Biochemist: A leucine on a strand near the target's C-terminus lies against two helices of the starting minibinder. The target is a bacterial Cupin 2 conserved barrel domain-containing protein.

Its sequence is: MKTATLNDMVKGWFVGNFTPTLLATNDVEVAVKEYLKGDSEGRHYHKIATEITVVVSGRVKMNGLEYSKGDIIVIEPGESTDFEALENTVCTVVKFPGANNDKYLGELNK

The 75-residue binder starts as: QQQQQQQQIQQLLEQLEREIQHLEQHPEYKNKFYKRMEKLAEMIDELEENSEEMKELRERKDQVQIRYNQIFQDR

Predicted complex (target, then binder):
């Protein structure tokens, strides 16, 4: 049995090909992310990974729409998103496949 | 007007290319650097020109972002 806490992880990422990790793999990346009200991320996309966000608690705005507990948002490769926590929020984030250096700011151009 | 905006993009990109070489040793500048990368991406995305020069600027921007992600494990 192996244990850790989220506070020991970098930005809540606990499975994937990075350090620290509880399970090193290129197959998937998994995080639990905790946001304070007002936290935000600007426009960004991934070229390789599909990103799945589950709102575990709280309320967020993504791509102009509001989501709350129980909502699941899938962002495809090349699709840009932004993010704002409208209240204190907890999300689970899954990226498939795992990919280092896969985050890009702005919009994808051909 | 668009040519002046292109010059502003080139100037900001060149500044970030120089600064990224030292950013790992100066993490206190992480957030300011990130905001400037966001601004650069916005300025590039506002141009509709599809020239080889603009394609090269986007590639250079991407290389700065790749290095930032390596330094700070940004995902």
């Amino acid at each position: 049995m192996k244990t850790a806490t989220l506070n020991d992880m970098v930005k809540g990422w606990f499975v994937g090909n990075f350090t620290p990790t509880l399970l090193a793999t290129n197959d998937v990346e998994v995080a639990v992310k905790e946001y304070l009200k007002g936290d935000s991320e600007g426009r960004h996309y991934h070229k390789i990974a599909t990103e799945i966000t589950v709102v575990v608690s709280g309320r967020v705005k993504m791509n102009g729409l509001e989501y709350s507990k129980g909502d699941i948002i899938v962002i495809e490769p090349g699709e840009s998103t932004d993010f704002e926590a409208l209240e204190n929020t907890v999300c689970t984030v899954v990226k498939f496949p795992g990919a280092n250096n896969d985050k890009y700011l702005g919009e994808l151009n051909k | 007007q668009q040519q002046q905006q292109q010059q502003q993009i080139q100037q900001l990109l060149e500044q970030l290319e120089r600064e990224i070489q030292h950013l790992e040793q100066h993490p206190e500048y992480k957030n300011k650097f990130y905001k400037r990368m966001e601004k650069l991406a916005e300025m590039i995305d506002e141009l509709e020109e599809n020239s080889e020069e603009m394609k090269e600027l986007r590639e250079r921007k991407d290389q700065v972002q790749i290095r930032y992600n390596q330094i700070f494990q940004d995902r």

How do they meet?

Structural biologist: The structures and effects on binding are all computed, not measured, and may be mistaken. That leucine is the target's Leu105, touched by Tyr34, Met37 and Ala41 of binder helix 2 and Gln65 of helix 3. The binder's Asp45, Lys61 and Asn69 hydrogen-bond to the target backbone in that stretch. In the binder's tail, Asp74 pairs with target Lys11 and Lys103, while Arg75 lies against target Trp13 and Phe18 and forms a salt bridge with Glu29.

Biochemist: Each trial alters the best binder so far, the parent. What happens with Ile66 to Ser, Asn69 to Glu and Arg75 to Tyr?

Structural biologist: The variant ranks far lower, with no reliable placement on the target. In the parent, Ile66 touches target Asn101 and Tyr104, and Asn69 bonds to the backbone of target Lys103. Serine offers less surface, glutamate cannot donate a hydrogen bond, and tyrosine lacks arginine's charge. Any of these could matter.

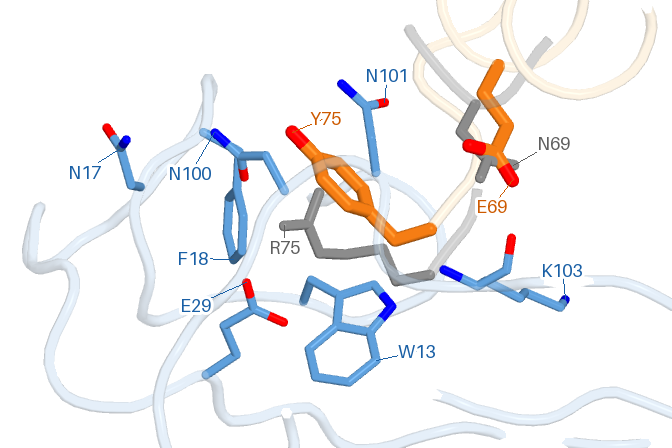
Arg75 to Tyr and Asn69 to Glu, with old side chains gray, new ones orange, and target residues including Trp13, Glu29 and Asn101 blue. Only one of the repeated predictions is pictured each time, with dashes for its possible hydrogen bonds; the description keeps to bonds found in a majority of the models.

Biochemist: And Ala41 to Leu alone?

Structural biologist: A large predicted loss. Alanine sits against target Leu105, and with leucine no convincing complex emerges. I infer that there is too little room for the larger side chain.

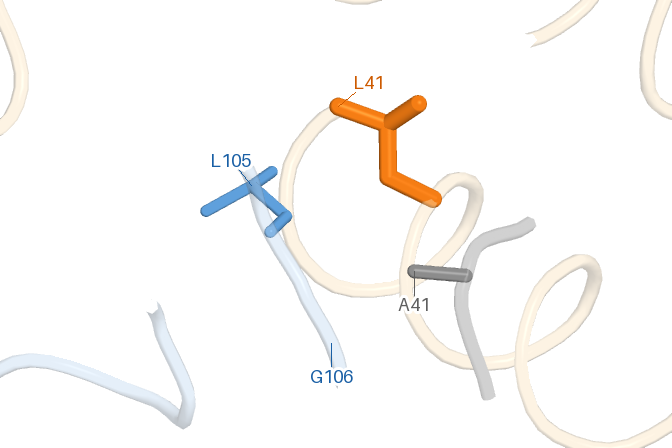
Ala41 to Leu, overlaid on the parent's pose beside target Leu105 and Gly106.

Biochemist: What about Tyr34 to Glu?

Structural biologist: It ranks higher and becomes the parent. The ring's contact with target Leu105 goes, and glutamate finds no lasting partner, so local contacts don't explain the gain. Elsewhere, binder Gln73 reaches target Val10 and Arg75 bonds to the backbone of target Ala99, though binder Asp62 loses its salt bridge to target Lys47.

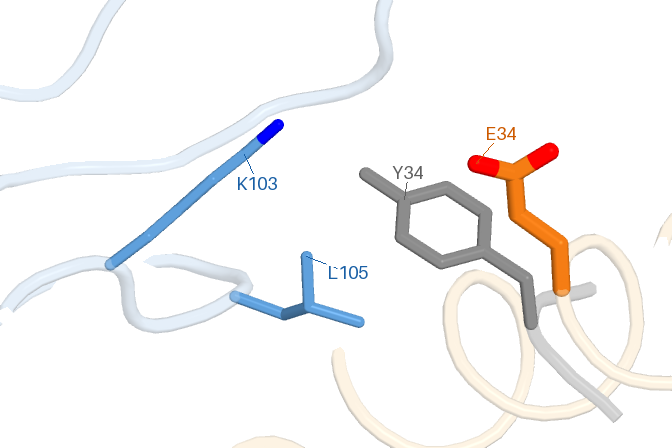
Tyr34 to Glu near target Lys103 and Leu105.

Biochemist: How do Glu38 to Asn, Ala41 to Ser and Asp74 to Glu fare?

Structural biologist: They come out ahead in the prediction, and all are kept. Ser41 still touches target Leu105 and adds a hydrogen bond to the Gly106 backbone. Glu74 keeps the salt bridges to the target lysines, while position 38 only grazes the target, as before. The small hydroxyl may help, but its effect isn't isolated.

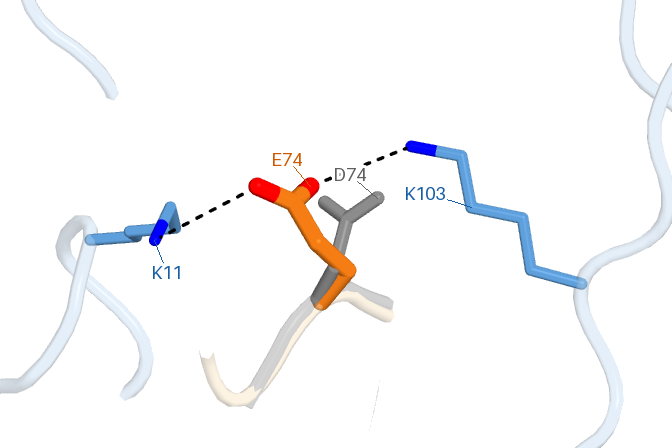
Asp74 to Glu with target Lys11 and Lys103.

Biochemist: Suppose Gln65 goes to Asn.

Structural biologist: Predicted binding is much weaker. Glutamine rests on target Leu105, whereas asparagine bonds to the backbone of target Lys103 and Leu105 and touches Tyr104. However, binder Ser41 and Asp45 lose their bonds to the target backbone, suggesting that a closer fit on helix 3 comes at helix 2's expense in this parent.

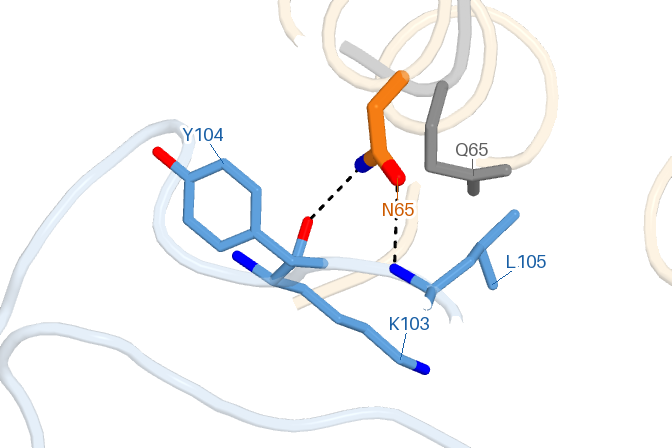
Gln65 to Asn beside target Lys103, Tyr104 and Leu105.

Biochemist: What of Arg58 to Val, Gln73 to Ser and Arg75 to Leu?

Structural biologist: That set underperforms badly in silico, and its position is uncertain. The parent's Arg58 touches target Asn109, and its Gln73 touches target Val10. Leucine cannot reproduce Arg75's salt bridge to target Glu29 or its side-chain hydrogen bonding, a plausible cost, though the other substitutions may contribute.

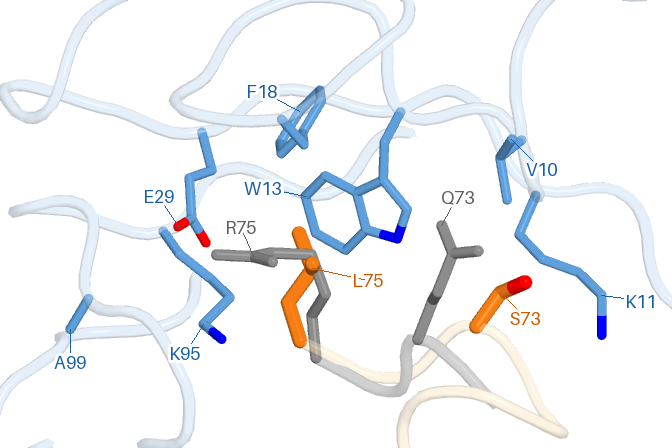
Arg75 to Leu and Gln73 to Ser among target Val10, Trp13, Phe18 and Glu29.

Biochemist: And Asn50 to Phe, Lys61 to Tyr and Phe72 to Leu?

Structural biologist: They fall far behind in the prediction, without a dependable bound structure. In the parent, Asn50 bonds to target Asn109 and Lys61 to the backbone of target Leu105, and aromatic rings may suit neither role. Phe72 bonds to target Lys11 through its backbone, which leucine could in principle do too.

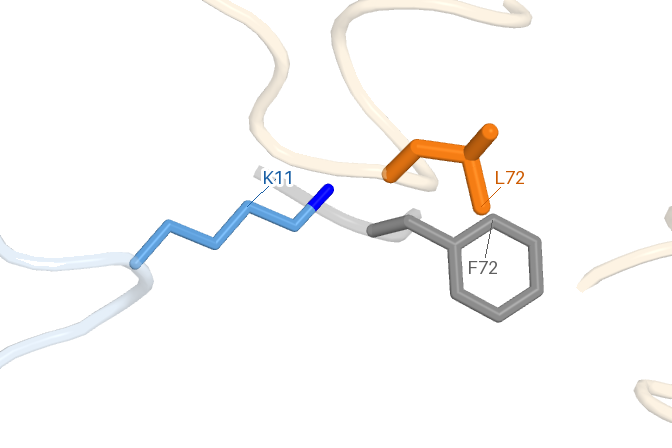
Phe72 to Leu beside target Lys11.

Biochemist: What does Asp45 to Asn do?

Structural biologist: It ranks much lower. Aspartate lies against target Glu107 and bonds to its backbone, while asparagine bonds farther along, at Leu108 and Asn109. Binder Ser41 and Lys61 lose their bonds to the target backbone, so the shift appears to cost more than new contacts at binder Asp62 and Gln65 repay.

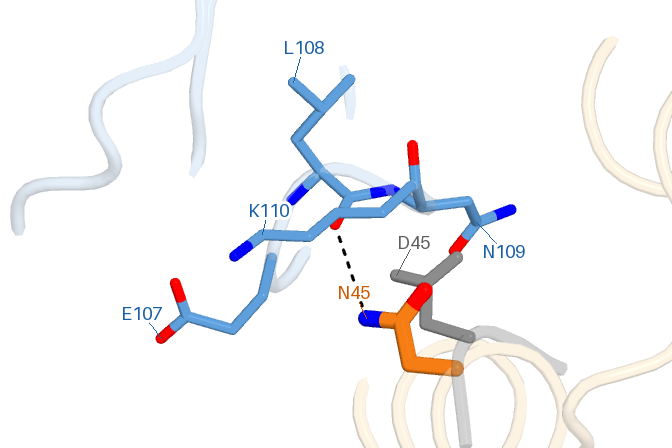
Asp45 to Asn near target Glu107, Leu108 and Asn109, with the parent overlaid on the new pose.

Biochemist: How about Ser41 to His, Lys61 to Val and Arg75 to Asn?

Structural biologist: The predicted loss is large, and no trustworthy arrangement results. Histidine may crowd the spot where serine meets target Leu105 and Gly106. Valine cannot make lysine's bond to the target backbone, and asparagine lacks arginine's reach and charge toward target Glu29. Their effects can't be separated.

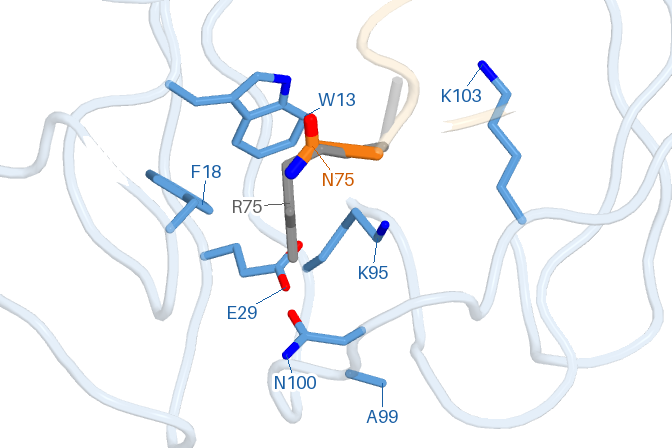
Arg75 to Asn with target Trp13, Phe18 and Glu29.

Biochemist: Take Met37 to Arg, Asp62 to Met and Gln65 to Ala.

Structural biologist: Predicted binding is far weaker, with no clear docking position. The parent's Met37 and Gln65 touch target Leu105, and its Asp62 touches target Tyr104. Putting a charge beside that leucine while trimming another neighbor could spoil its nonpolar packing.

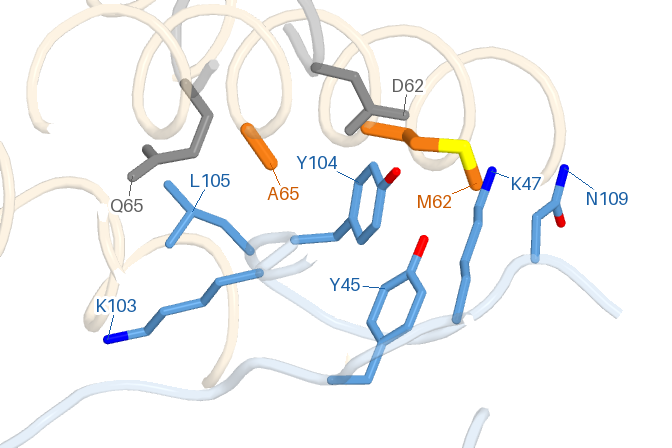
Asp62 to Met and Gln65 to Ala near target Lys47, Tyr104 and Leu105.

Biochemist: What follows from Arg58 to Asn, Phe72 to Leu and Glu74 to Arg?

Structural biologist: The design ranks far below the parent and can't be placed with confidence. Charge reversal is a natural suspect, since Glu74 pairs with target Lys11 and Lys103, which should repel arginine. Shortening Arg58 beside target Asn109 or removing the Phe72 ring could also matter.

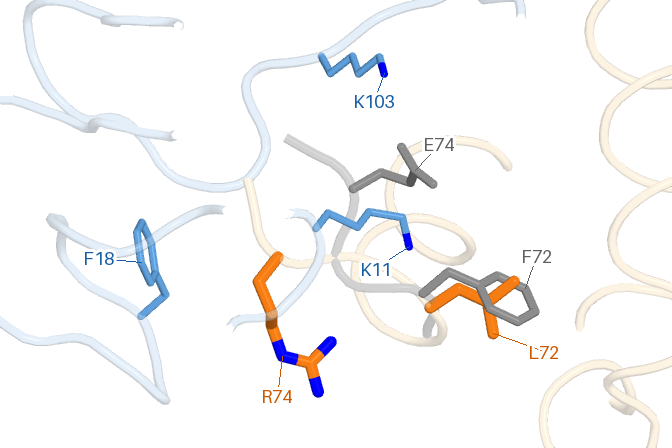
Glu74 to Arg and Phe72 to Leu, overlaid on the parent's pose near target Lys11, Phe18 and Lys103.

Biochemist: And Ser41 to Thr, Arg58 to Gln and Asp62 to Leu?

Structural biologist: They underperform by a wide margin in silico. Leu62 still meets target Tyr104, but Gln58 only brushes target Asn109, and Thr41 loses serine's bond to target Gly106. Binder Asp45 and Lys61 also lose their bonds to the target backbone. Threonine's extra methyl may be too bulky, though it isn't tested alone.

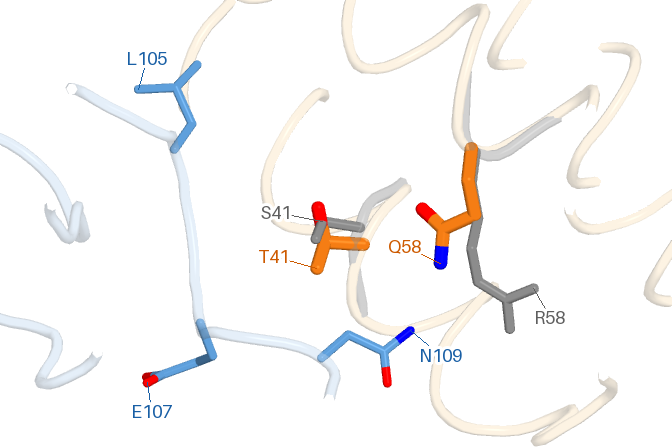
Ser41 to Thr and Arg58 to Gln near target Leu105, Glu107 and Asn109, with the parent overlaid on the new pose.

Biochemist: What about Asn50 to Asp?

Structural biologist: It brings a large predicted loss. This binder loop residue gives up its hydrogen bond to target Asn109 and finds no stable replacement. The side chains are nearly the same size, which points to the missing amide donor or the added charge.

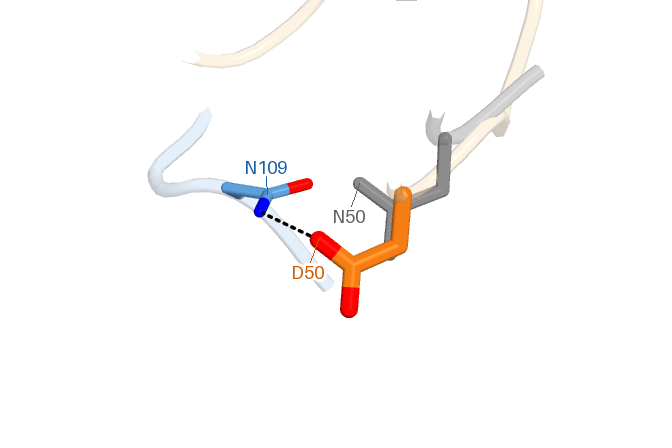
Asn50 to Asp beside target Asn109.

Biochemist: How do Asn38 to Ile, Asp45 to Asn and Gln65 to Asn fare together?

Structural biologist: They outperform the parent in silico and are carried forward. Where Asn38 hardly reaches the target, isoleucine nestles against its Gly42, Arg43, Leu105 and Gly106. Asn45 bonds to the target backbone at Glu107 and Leu108, and Asn65 at Lys103 and Leu105, although Lys61's bond is lost. Each new asparagine alone is a large predicted loss, so context matters. Ile38 may steady a fit that suits them, or they may complement each other.

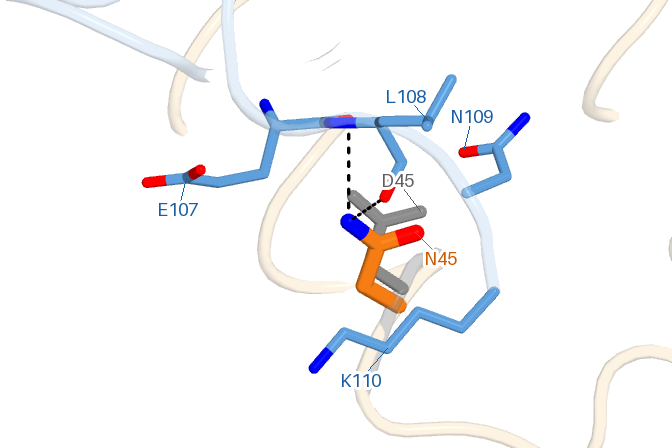
Asp45 to Asn beside target Glu107 and Leu108, with the earlier binder overlaid on the new pose.

Biochemist: What happens with Ile38 to Glu, Ile44 to Val and Asn45 to Asp?

Structural biologist: That variant comes out far behind in the prediction. Glu38 only skims the patch isoleucine covers, and Asp45 lacks asparagine's bonds to the target backbone. Position 44 scarcely meets target Asn109 either way, so the other substitutions seem likelier causes.

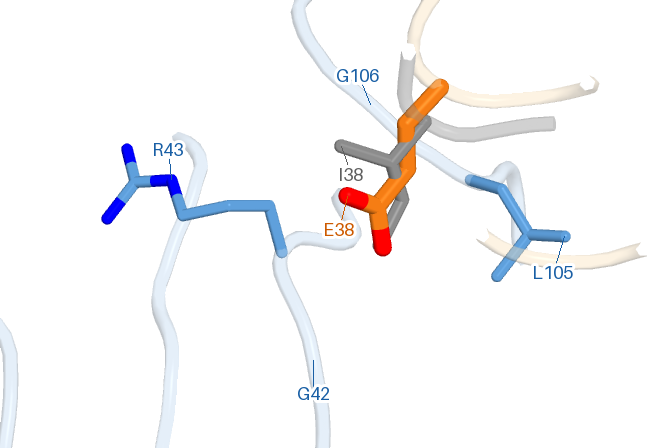
Ile38 to Glu with target Gly42, Arg43, Leu105 and Gly106.

Biochemist: And Ile38 to Trp, Glu49 to Asp and Asn65 to Ile?

Structural biologist: Predicted binding is much weaker. Tryptophan covers much of the same patch, and position 49 has no persistent target contact before or after. Ile65 touches target Leu105 but cannot make asparagine's hydrogen bonds. That loss or tryptophan's bulk could be responsible.

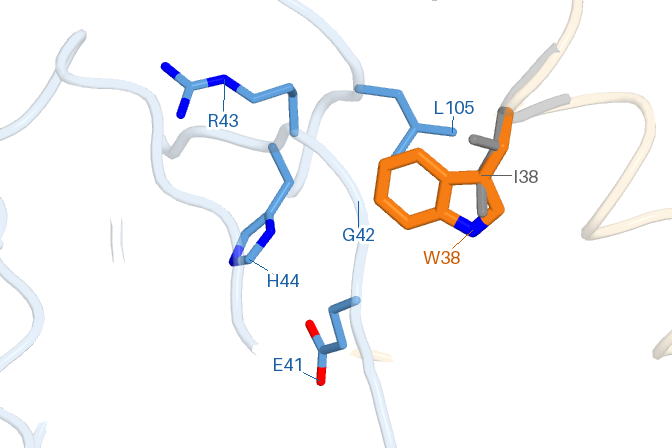
Ile38 to Trp near target Gly42, Arg43 and Leu105, with the parent overlaid on the new pose.

Biochemist: Which design is best overall?

Structural biologist: The one carrying Tyr34 to Glu, Glu38 to Ile, Ala41 to Ser, Asp45 to Asn, Gln65 to Asn and Asp74 to Glu. It ranks far above the start, and its interface is confidently predicted.

Its sequence is: QQQQQQQQIQQLLEQLEREIQHLEQHPEYKNKFEKRMIKLSEMINELEENSEEMKELRERKDQVNIRYNQIFQER

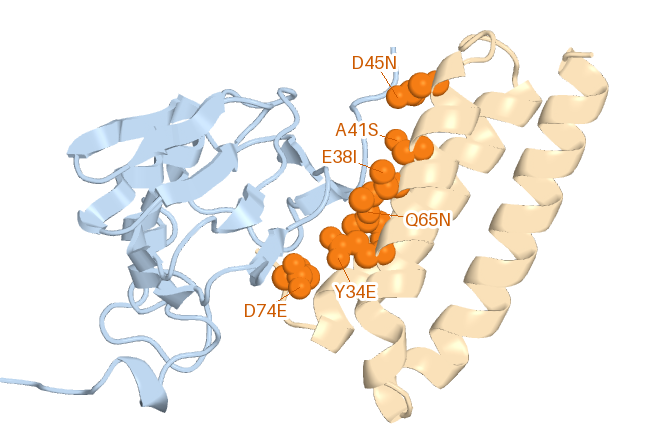
The whole final complex, with the target pale blue, the binder pale orange and side chains that differ from the start as orange spheres.

Biochemist: So what does this target want from a binder?

Structural biologist: The predictions favor packing around target Leu105, with hydrogen bonds along the backbone from Lys103 to Leu108. On the binder, that means medium-sized nonpolar side chains at 37 and 38, a small residue such as serine at 41, and amides at 45, 65 and 69. Asn45 and Asn65 are favored together with Ile38, but not as lone substitutions. Glutamate is preferred to tyrosine at 34, and asparagine to aspartate at 50.

In the binder's tail, the predictions favor an acid at 74 for target Lys11 and Lys103, and arginine at 75 for target Trp13, Phe18 and Glu29, although that evidence comes from grouped substitutions. They argue against bulk at 41, against reversing or removing those tail charges, and against gaining contacts on one helix while loosening the other.